# Fitting a minibinder to ribosomal protein uL10

How does a small protein grip a surface that mixes oily patches, exposed backbone and positive charge? Nonpolar side chains favor burial, but any backbone group buried with them needs a hydrogen-bond partner, and lysines and arginines are costly to take out of water. This site on the large ribosomal subunit protein uL10, from candidate phyla bacteria, posed all three problems for an 88-residue minibinder.

Target sequence: MTKKGDSPGNGLFFISRFYSTMTISKEKKVELVKQYVQDLTSAKNVVVLQQSGLPVTLSTEIRKEVIAASGKYNVVRKKLFLLALKEAGFDAVAESDLDGSVVVLYANDDEYAPMKVVNKYAKQVAGTKELSASIKFLGAWYDKKWHDSDYVTELANIPSREELLSKLAYLFNYPVQSFAAVVDQIAKKAE

Starting binder: GDDDGVTVTITPNDDDYDSVIIVVDKAYLPYIDDDGNRVVKLKVEVSYYDDDGDLIDVYYADIILSENNPEVLLDVPDGDFTVTVELQ

Modelled complex:
Amino acid sequence: MTKKGDSPGNGLFFISRFYSTMTISKEKKVELVKQYVQDLTSAKNVVVLQQSGLPVTLSTEIRKEVIAASGKYNVVRKKLFLLALKEAGFDAVAESDLDGSVVVLYANDDEYAPMKVVNKYAKQVAGTKELSASIKFLGAWYDKKWHDSDYVTELANIPSREELLSKLAYLFNYPVQSFAAVVDQIAKKAE
Amino acid sequence: GDDDGVTVTITPNDDDYDSVIIVVDKAYLPYIDDDGNRVVKLKVEVSYYDDDGDLIDVYYADIILSENNPEVLLDVPDGDFTVTVELQ
């Protein structure tokens, strides 16, 4: 509980409004867990990350771009999400490993497009000294098995099939149809 | 104060997000911008707390409101949060 600060006599003012959902009903908690389970089981790829100090406009941009990439960027209630992992049969993660503001990133079509979107913003935020914001990958589930942040970071940096196809066609001057068959085989092995 | 000219309203907009609506009274527009419009510049912080009451994250926005645009809507995640608005 924060005390209301009076403006000092220099013309600054301070308004505080408190909004809390800590008293959400048992019914709402059940609904959230069900939604998390549905999202987990429907997704082709599930990534968890920590965010801190984002400008509201940047948060909205990330969410919109993730939606455009057929993903979902959802800030979750940590303890309820951990219950959903258990119910959906996913590898458990310790609550202590999920510090701060926890975001779950679901990929519903292209397995990698949503994480590439978020990785772009993570690099942008890290490269902007004026922002004290951060976006940090914590790990991911593939086939319900947990993988740490190093694994996720590597996957987020793998070129798309289109990028690989363009590079290989340029370097080798191959016909596109032959090249596409080779790129598909390489991309499958990189997984 | 009790007559500060800014109103903050928070409403749920879907299962995952809330709308923070900030409205300024036209009488409280202390600056003139380069185009001659009466404006106010505000720093908004949305501070999130965990179940134990510890601060876990802060979202922020720098906003400018005017006579013609006296309202802004900020979409923020659901959670336990406070909204603070400060004159810049």

All structures and binding effects here were computed, and none has been tested by experiment.

In the starting model, the binder's fifth strand lay along the target's stretch from Gln51 to Ser59, with binder Tyr60 making backbone hydrogen bonds there. The binder's seventh strand ran past the target's N-terminal segment. Each trial mutated the binder and was compared with the parent sequence, meaning the best design up to that point.

Trial 1. Asp18Phe+Tyr28Asp+Glu86Arg ranked lower than the parent sequence. The model could not place the variant on the target with confidence. Binder Asp18 and Tyr28 had made no steady contact, and Glu86, in the seventh strand, only grazed target Phe13. An arginine might be unwelcome beside such a basic surface, but these sparse contacts did not explain the result.

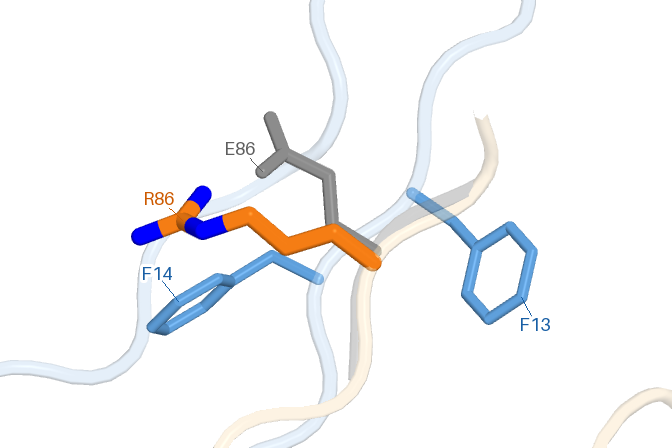
Glu86Arg overlaid on the parent's pose near target Phe13 and Phe14, with the old side chain gray, the new one orange and target residues blue. These views use one predicted model apiece and draw its polar contacts as dashes; the text goes by what most predictions agree on, which may be fewer bonds.

Trial 2. Ile10Ala+Asp80His+Phe81Arg ranked far worse, with no reliable docked arrangement. Binder Asp80 had hydrogen-bonded to target Thr21, rested against Met22 and formed a salt bridge with Arg77. Ile10 and Phe81 had both brushed target Tyr19. The variant gave up an acid and nonpolar bulk while adding positive charge, and the cost could not be divided among those changes.

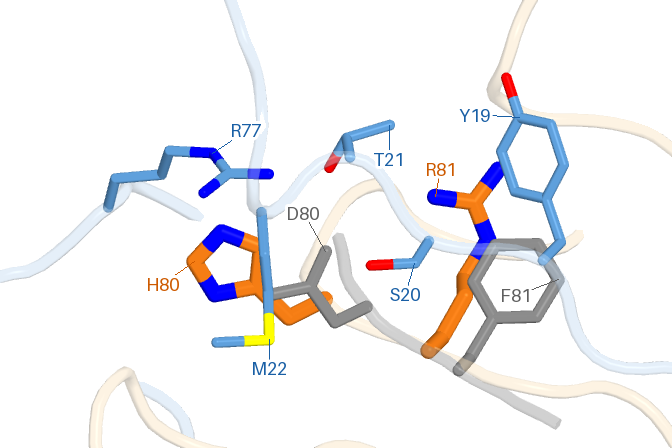
Asp80His and Phe81Arg overlaid on the parent's pose, with target Tyr19, Ser20, Thr21, Met22 and Arg77.

Trial 3. Asp4Tyr made the binder much less likely to bind, by the model. The aspartate sat in the N-terminal loop, just within reach of target Ile15, and with tyrosine there the binder's position became uncertain. So faint a contact offered little explanation for so large a drop.

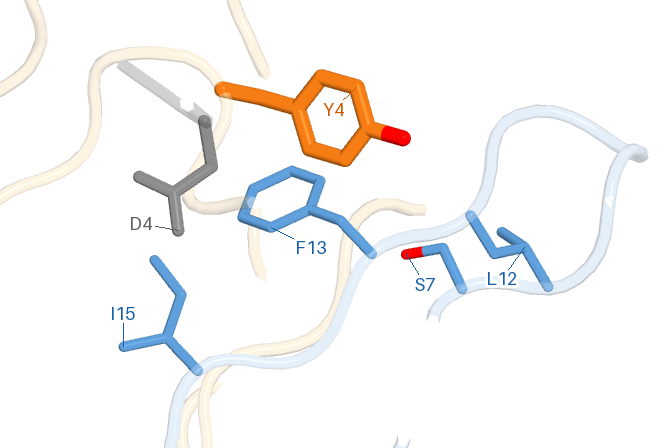
Asp4Tyr overlaid on the parent's pose, with target Ser7, Leu12, Phe13 and Ile15.

Trial 4. Asp16His+Asp18Phe+Asp57His ranked far lower and yielded no dependable complex. Binder Asp16, in a loop, had formed a salt bridge with target Lys72. Asp57, in the fifth strand, had nestled against target Ser52 and Ser101 while hydrogen-bonding to the Gly53 backbone. A bulkier histidine may have fitted that polar spot poorly, though the loss of so much negative charge could also have mattered.

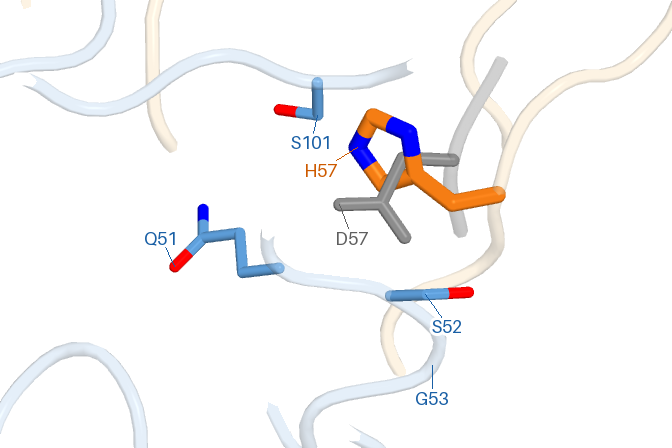
Asp57His with target Gln51, Ser52, Gly53 and Ser101.

Trial 5. Tyr17Phe+Leu42Ala+Val83Ser was predicted to bind much more weakly. Binder Tyr17, in the second strand, had leaned on target Arg63, Val83 had skimmed target Ser16 and Arg17, and Leu42 had no lasting contact. No trustworthy pose remained. Trimming nonpolar strand residues can loosen a binder's own fold, but the missing tyrosine hydroxyl was another candidate.

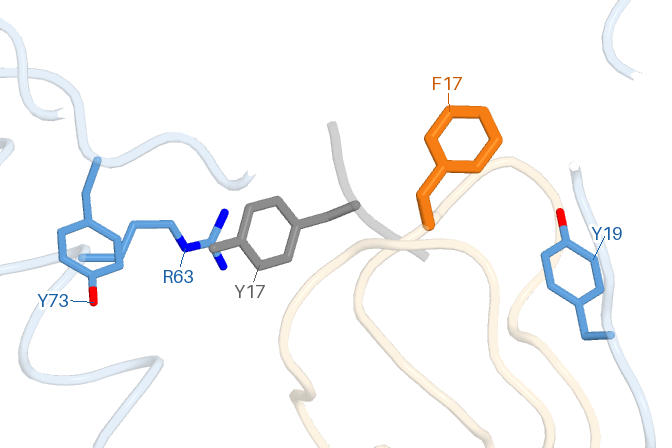
Tyr17Phe overlaid on the parent's pose, with target Tyr19, Arg63 and Tyr73.

Trial 6. Gly1Asp ranked far worse. The binder's first residue had no steady contact with the target, yet changing it left the model unsure where the binder belonged. The contacts gave no reason. The starting pose may simply have been fragile, which argues against reading detailed chemistry into each of its collapses.

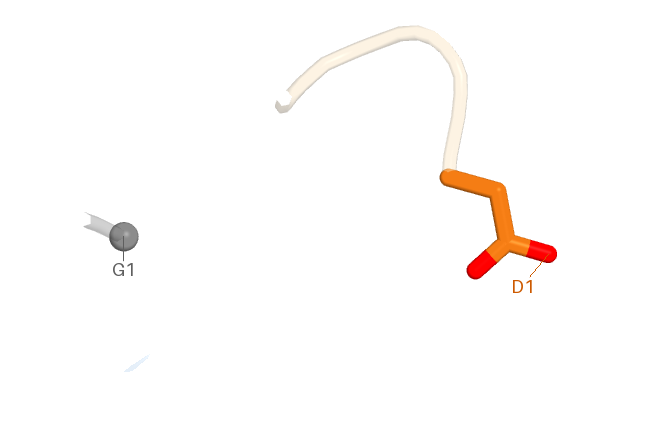
Gly1Asp overlaid on the parent's pose, with no target residue near enough to draw.

Trial 7. Val6Ala+Ile56Leu+Val83Ala ranked much lower, again without a credible placement. Binder Ile56 had sat against target Gly100, Val83 had lightly touched target Ser16 and Arg17, and Val6 had no regular partner. Each mutation removed a beta-branched residue, a type that favors strands, so a less stable sheet was one possible cause.

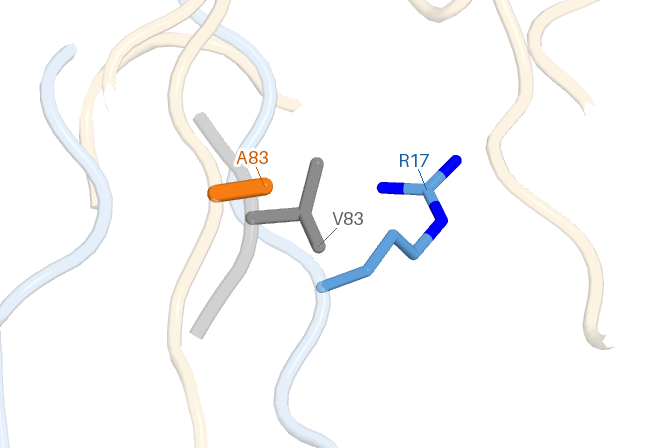
Val83Ala overlaid on the parent's pose beside target Arg17.

Trial 8. Asp4Trp+Val58Ile+Leu87Val was less likely to bind, by the model, and its docking was uncertain. Binder Leu87 had rested on target Phe13, which a shorter valine might struggle to reach. Asp4 had only a glancing contact with target Ile15, as did Val58 with target Gly53 and Leu54. No single mutation could be blamed.

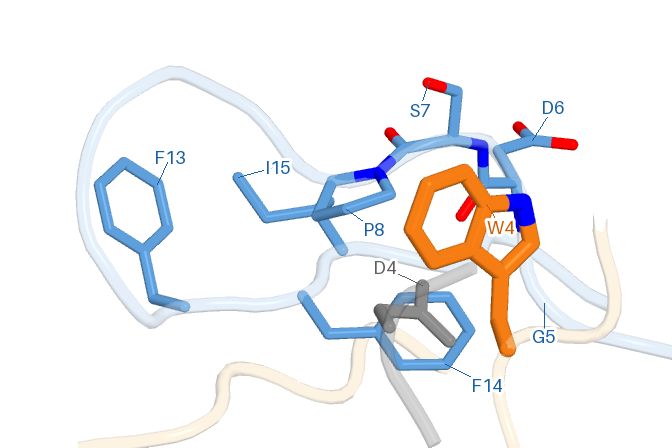
Asp4Trp with target Ser7, Pro8, Phe13, Phe14 and Ile15.

Trial 9. Ile10Phe+Asp18Leu+Glu86Ile ranked higher and became the parent sequence. Binder Phe10, in the first strand, brushed target Phe18 as well as the Tyr19 that isoleucine had reached. Ile86 added a light touch on target Phe14 to the one on Phe13, while Leu18 made no steady contact. More nonpolar surface may have suited this aromatic segment, but the contact changes were small and the credit belonged to the set.

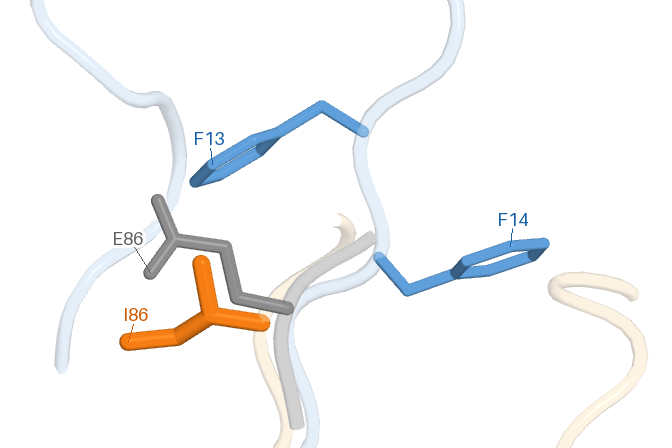
Glu86Ile with target Phe13 and Phe14.

Trial 10. Tyr17Phe, this time alone, ranked far worse than the new parent sequence. Binder Tyr17 had lain against target Arg63, and with phenylalanine the model found no convincing pose. Only the hydroxyl had been removed, which suggested that this position needed a polar tip as well as a ring. That reading also fitted trial 5.

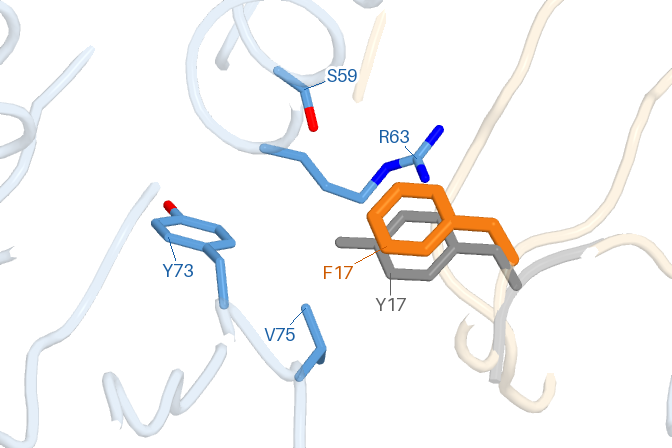
Tyr17Phe with target Ser59, Arg63, Tyr73 and Val75.

Trial 11. Phe10Gly+Leu18His+Phe81His was predicted to bind far more weakly, and the binder lost its defined position. Its Phe10 and Phe81 had both lightly touched target Phe18 and Tyr19, while Leu18 had no consistent partner. Stripping nonpolar side chains from neighboring strands may have weakened this face, and glycine is also a poor strand former.

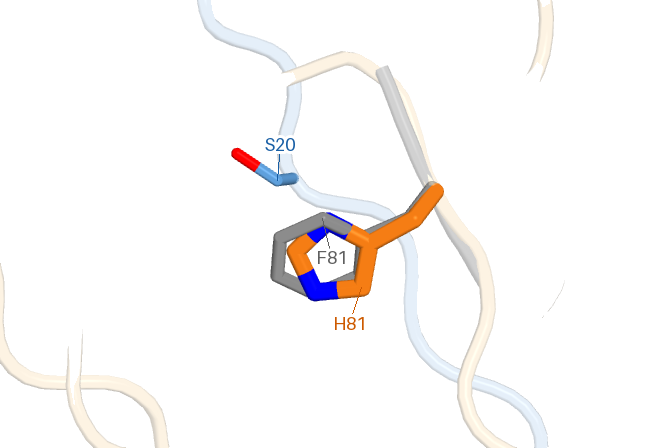
Phe81His overlaid on the parent's pose beside target Ser20.

Trial 12. Tyr28Ser left the ranking about the same, and the parent sequence kept its tyrosine. Neither side chain at this binder loop position made steady contact with the target, consistent with the ring being dispensable.

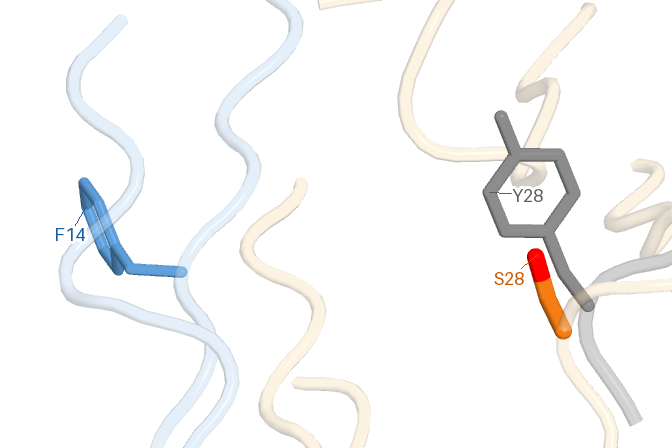
Tyr28Ser near target Phe14.

Trial 13. Tyr60Trp was predicted to bind much more tightly and was carried forward. Binder Tyr60 had rested on target Gly53 and made backbone hydrogen bonds with Leu54 and Val56. Tryptophan kept those bonds, added one to the Gly53 backbone and packed against target Pro55 and Leu131. The indole probably suited this loop because it offers a broad nonpolar face together with an NH donor. Elsewhere, binder Thr84 gained contact with target Phe14, and binder Val76 lost contact with target Val56.

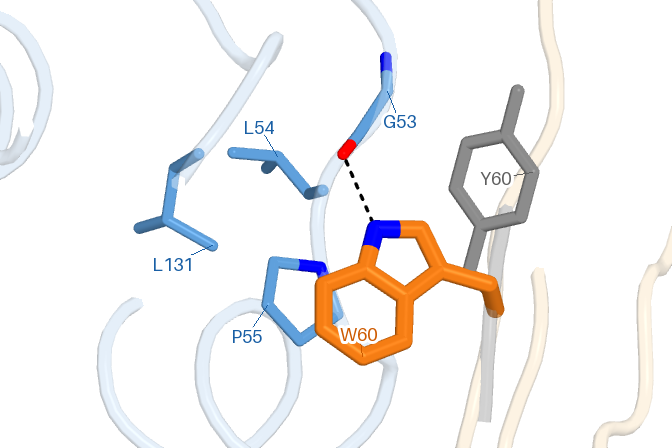
Tyr60Trp with target Gly53, Leu54, Pro55 and Leu131.

Trial 14. Pro30Asn+Tyr59Met+Ile86Glu ranked better and became the next parent sequence. Binder Tyr59 had hydrogen-bonded to target Gln51 and touched Ser59, whereas methionine lay against target Val56. The restored Glu86 formed a salt bridge with target Arg17, replacing isoleucine's contact with Phe14, and position 30 stayed clear of the target. The pose also shifted, bringing binder Val6 onto target Phe18, and binder Val8 and Phe10 onto target Ser20. Since glutamate had been replaced in the gain of trial 9, its value probably depended on this new alignment, though no mutation was isolated.

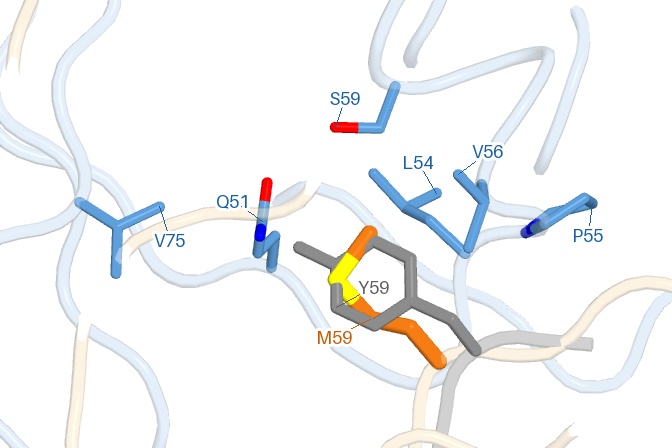
Tyr59Met with target Gln51, Leu54, Pro55, Val56, Ser59 and Val75.

Trial 15. Trp60Tyr ranked worse. Tyrosine kept the backbone bond to target Val56 but lost the bonds to Gly53 and Leu54 and the packing on Pro55 and Leu131. The pose moved, and the binder's first strand left target Phe18 and Ser20. This reversal supported trial 13, with tryptophan preferred in both sequence backgrounds.

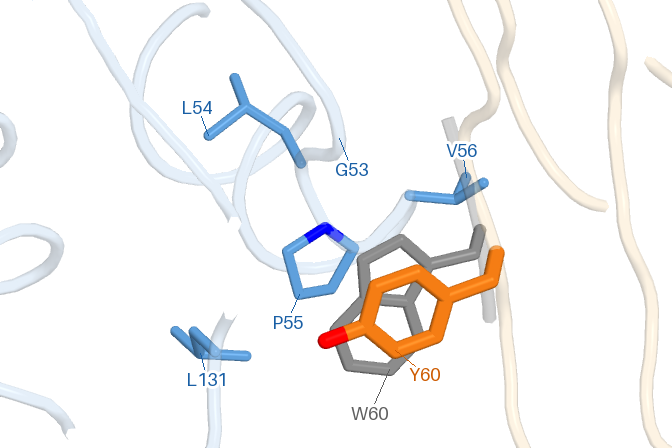
Trp60Tyr with target Gly53, Leu54, Pro55, Val56 and Leu131.

Trial 16. Trp60Arg+Pro77Ser+Glu86Asn was far less likely to bind, by the model. Binder Arg60 retained only the backbone bond to target Val56, and Asn86 gave up the salt bridge with target Arg17 as the pose shifted. Binder Ser77 still touched target Val75, as proline had. Arginine can donate hydrogen bonds but apparently could not stand in for the indole, although the other mutations may have deepened the drop.

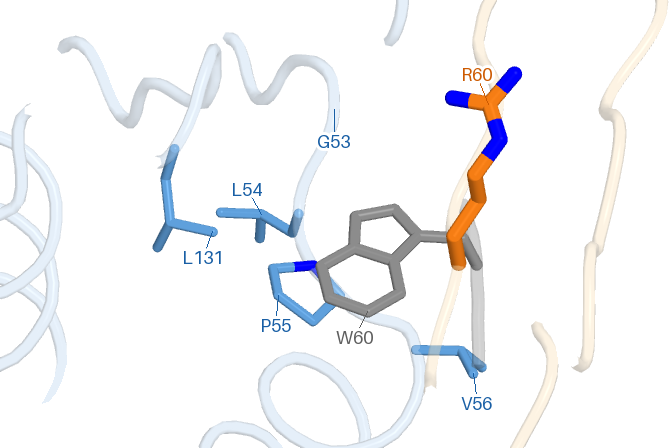
Trp60Arg with target Gly53, Leu54, Pro55, Val56 and Leu131.

Trial 17. Leu18Ile+Asp57Asn+Val83Pro ranked lower. Binder Asn57 kept the hydrogen bond to target Gly53 and the contact with Ser101, but no longer met Ser52. Position 18 moved from target Met22 to Tyr19, and the backbone partner of position 83 changed from target Ser20 to Arg17. Proline lacks a backbone NH, so it plausibly forced the strands into a different, less favorable register.

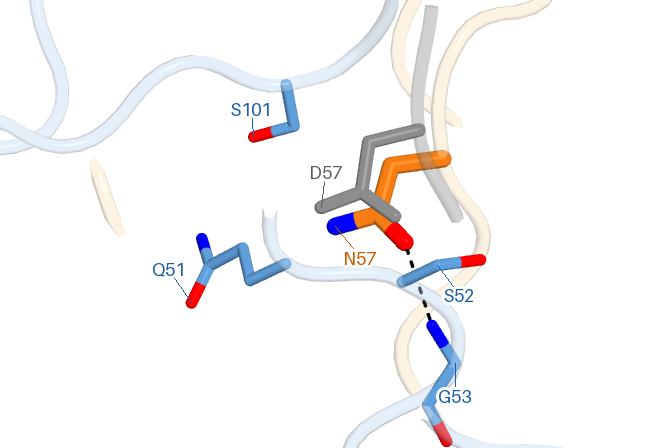
Asp57Asn with target Gln51, Ser52, Gly53 and Ser101.

Trial 18. Asp3Tyr+Asp16Gly+Asp80Asn ranked about level with the parent sequence and was not kept. Binder Gly16 lost the aspartate's salt bridge with target Lys28 and hydrogen bond to Gln35. Asn80 touched target Met22 in place of the former contacts with Thr23, Ile24 and Arg77. In the shifted pose, binder Tyr3 reached target Ile15 and binder Asp15 bonded to target Asn74. Either these gains compensated or the lost salt bridges had contributed little.

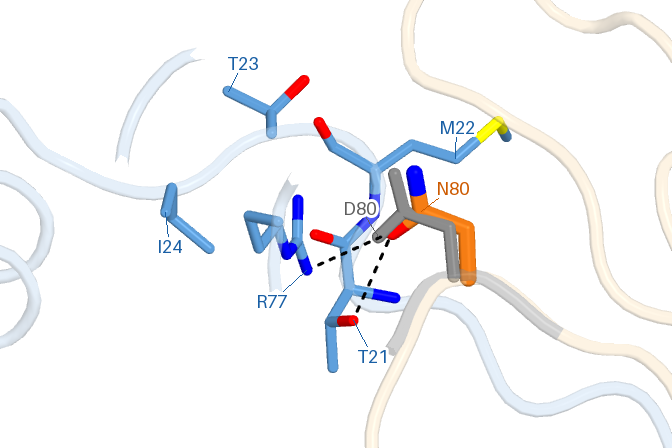
Asp80Asn with target Thr21, Met22, Thr23, Ile24 and Arg77.

The best design overall came from trial 14. It carried Ile10Phe+Asp18Leu+Pro30Asn+Tyr59Met+Tyr60Trp, with position 86 back at glutamate. It ranked far higher than the start, and its interface was predicted with confidence.

Final binder: GDDDGVTVTFTPNDDDYLSVIIVVDKAYLNYIDDDGNRVVKLKVEVSYYDDDGDLIDVMWADIILSENNPEVLLDVPDGDFTVTVELQ

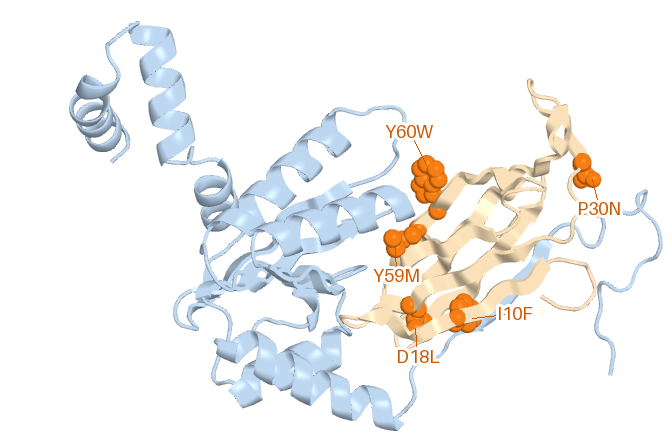
The final complex, with the target pale blue, the binder pale orange and side chains that differ from the start as orange spheres.

What did this target want? The predictions most clearly favored tryptophan at binder position 60, covering target Pro55 and Leu131 while bonding to the Gly53 backbone. They also favored tyrosine at 17, whose ring lay on target Arg63 and which, in the final model, hydrogen-bonded to the Tyr73 backbone. Both positions seemed to need an aromatic ring with a polar group. Nearby, nonpolar Met59, Leu74 and Val76 of the binder surrounded target Val56, and the small, polar Asp57 fitted beside target Ser52 and Ser101.

The other main modeled feature was strand pairing, which joined binder Phe81, Val83, Val85 and Leu87 to target Met22, Ser20, Phe18 and Ser16. Strand-forming residues suited that edge, with binder Phe10 and Leu18 adding nonpolar cover for target Met22, although these preferences came from grouped mutations. Binder acids met the target's basic residues, including Glu86 opposite Arg17, but those at 16 and 80 could be replaced in one combination without a net loss.

The predictions argued against tyrosine or arginine at 60 and phenylalanine at 17. More tentatively, they disfavored proline in the pairing strand and small or polar replacements for the phenylalanines at 10 and 81.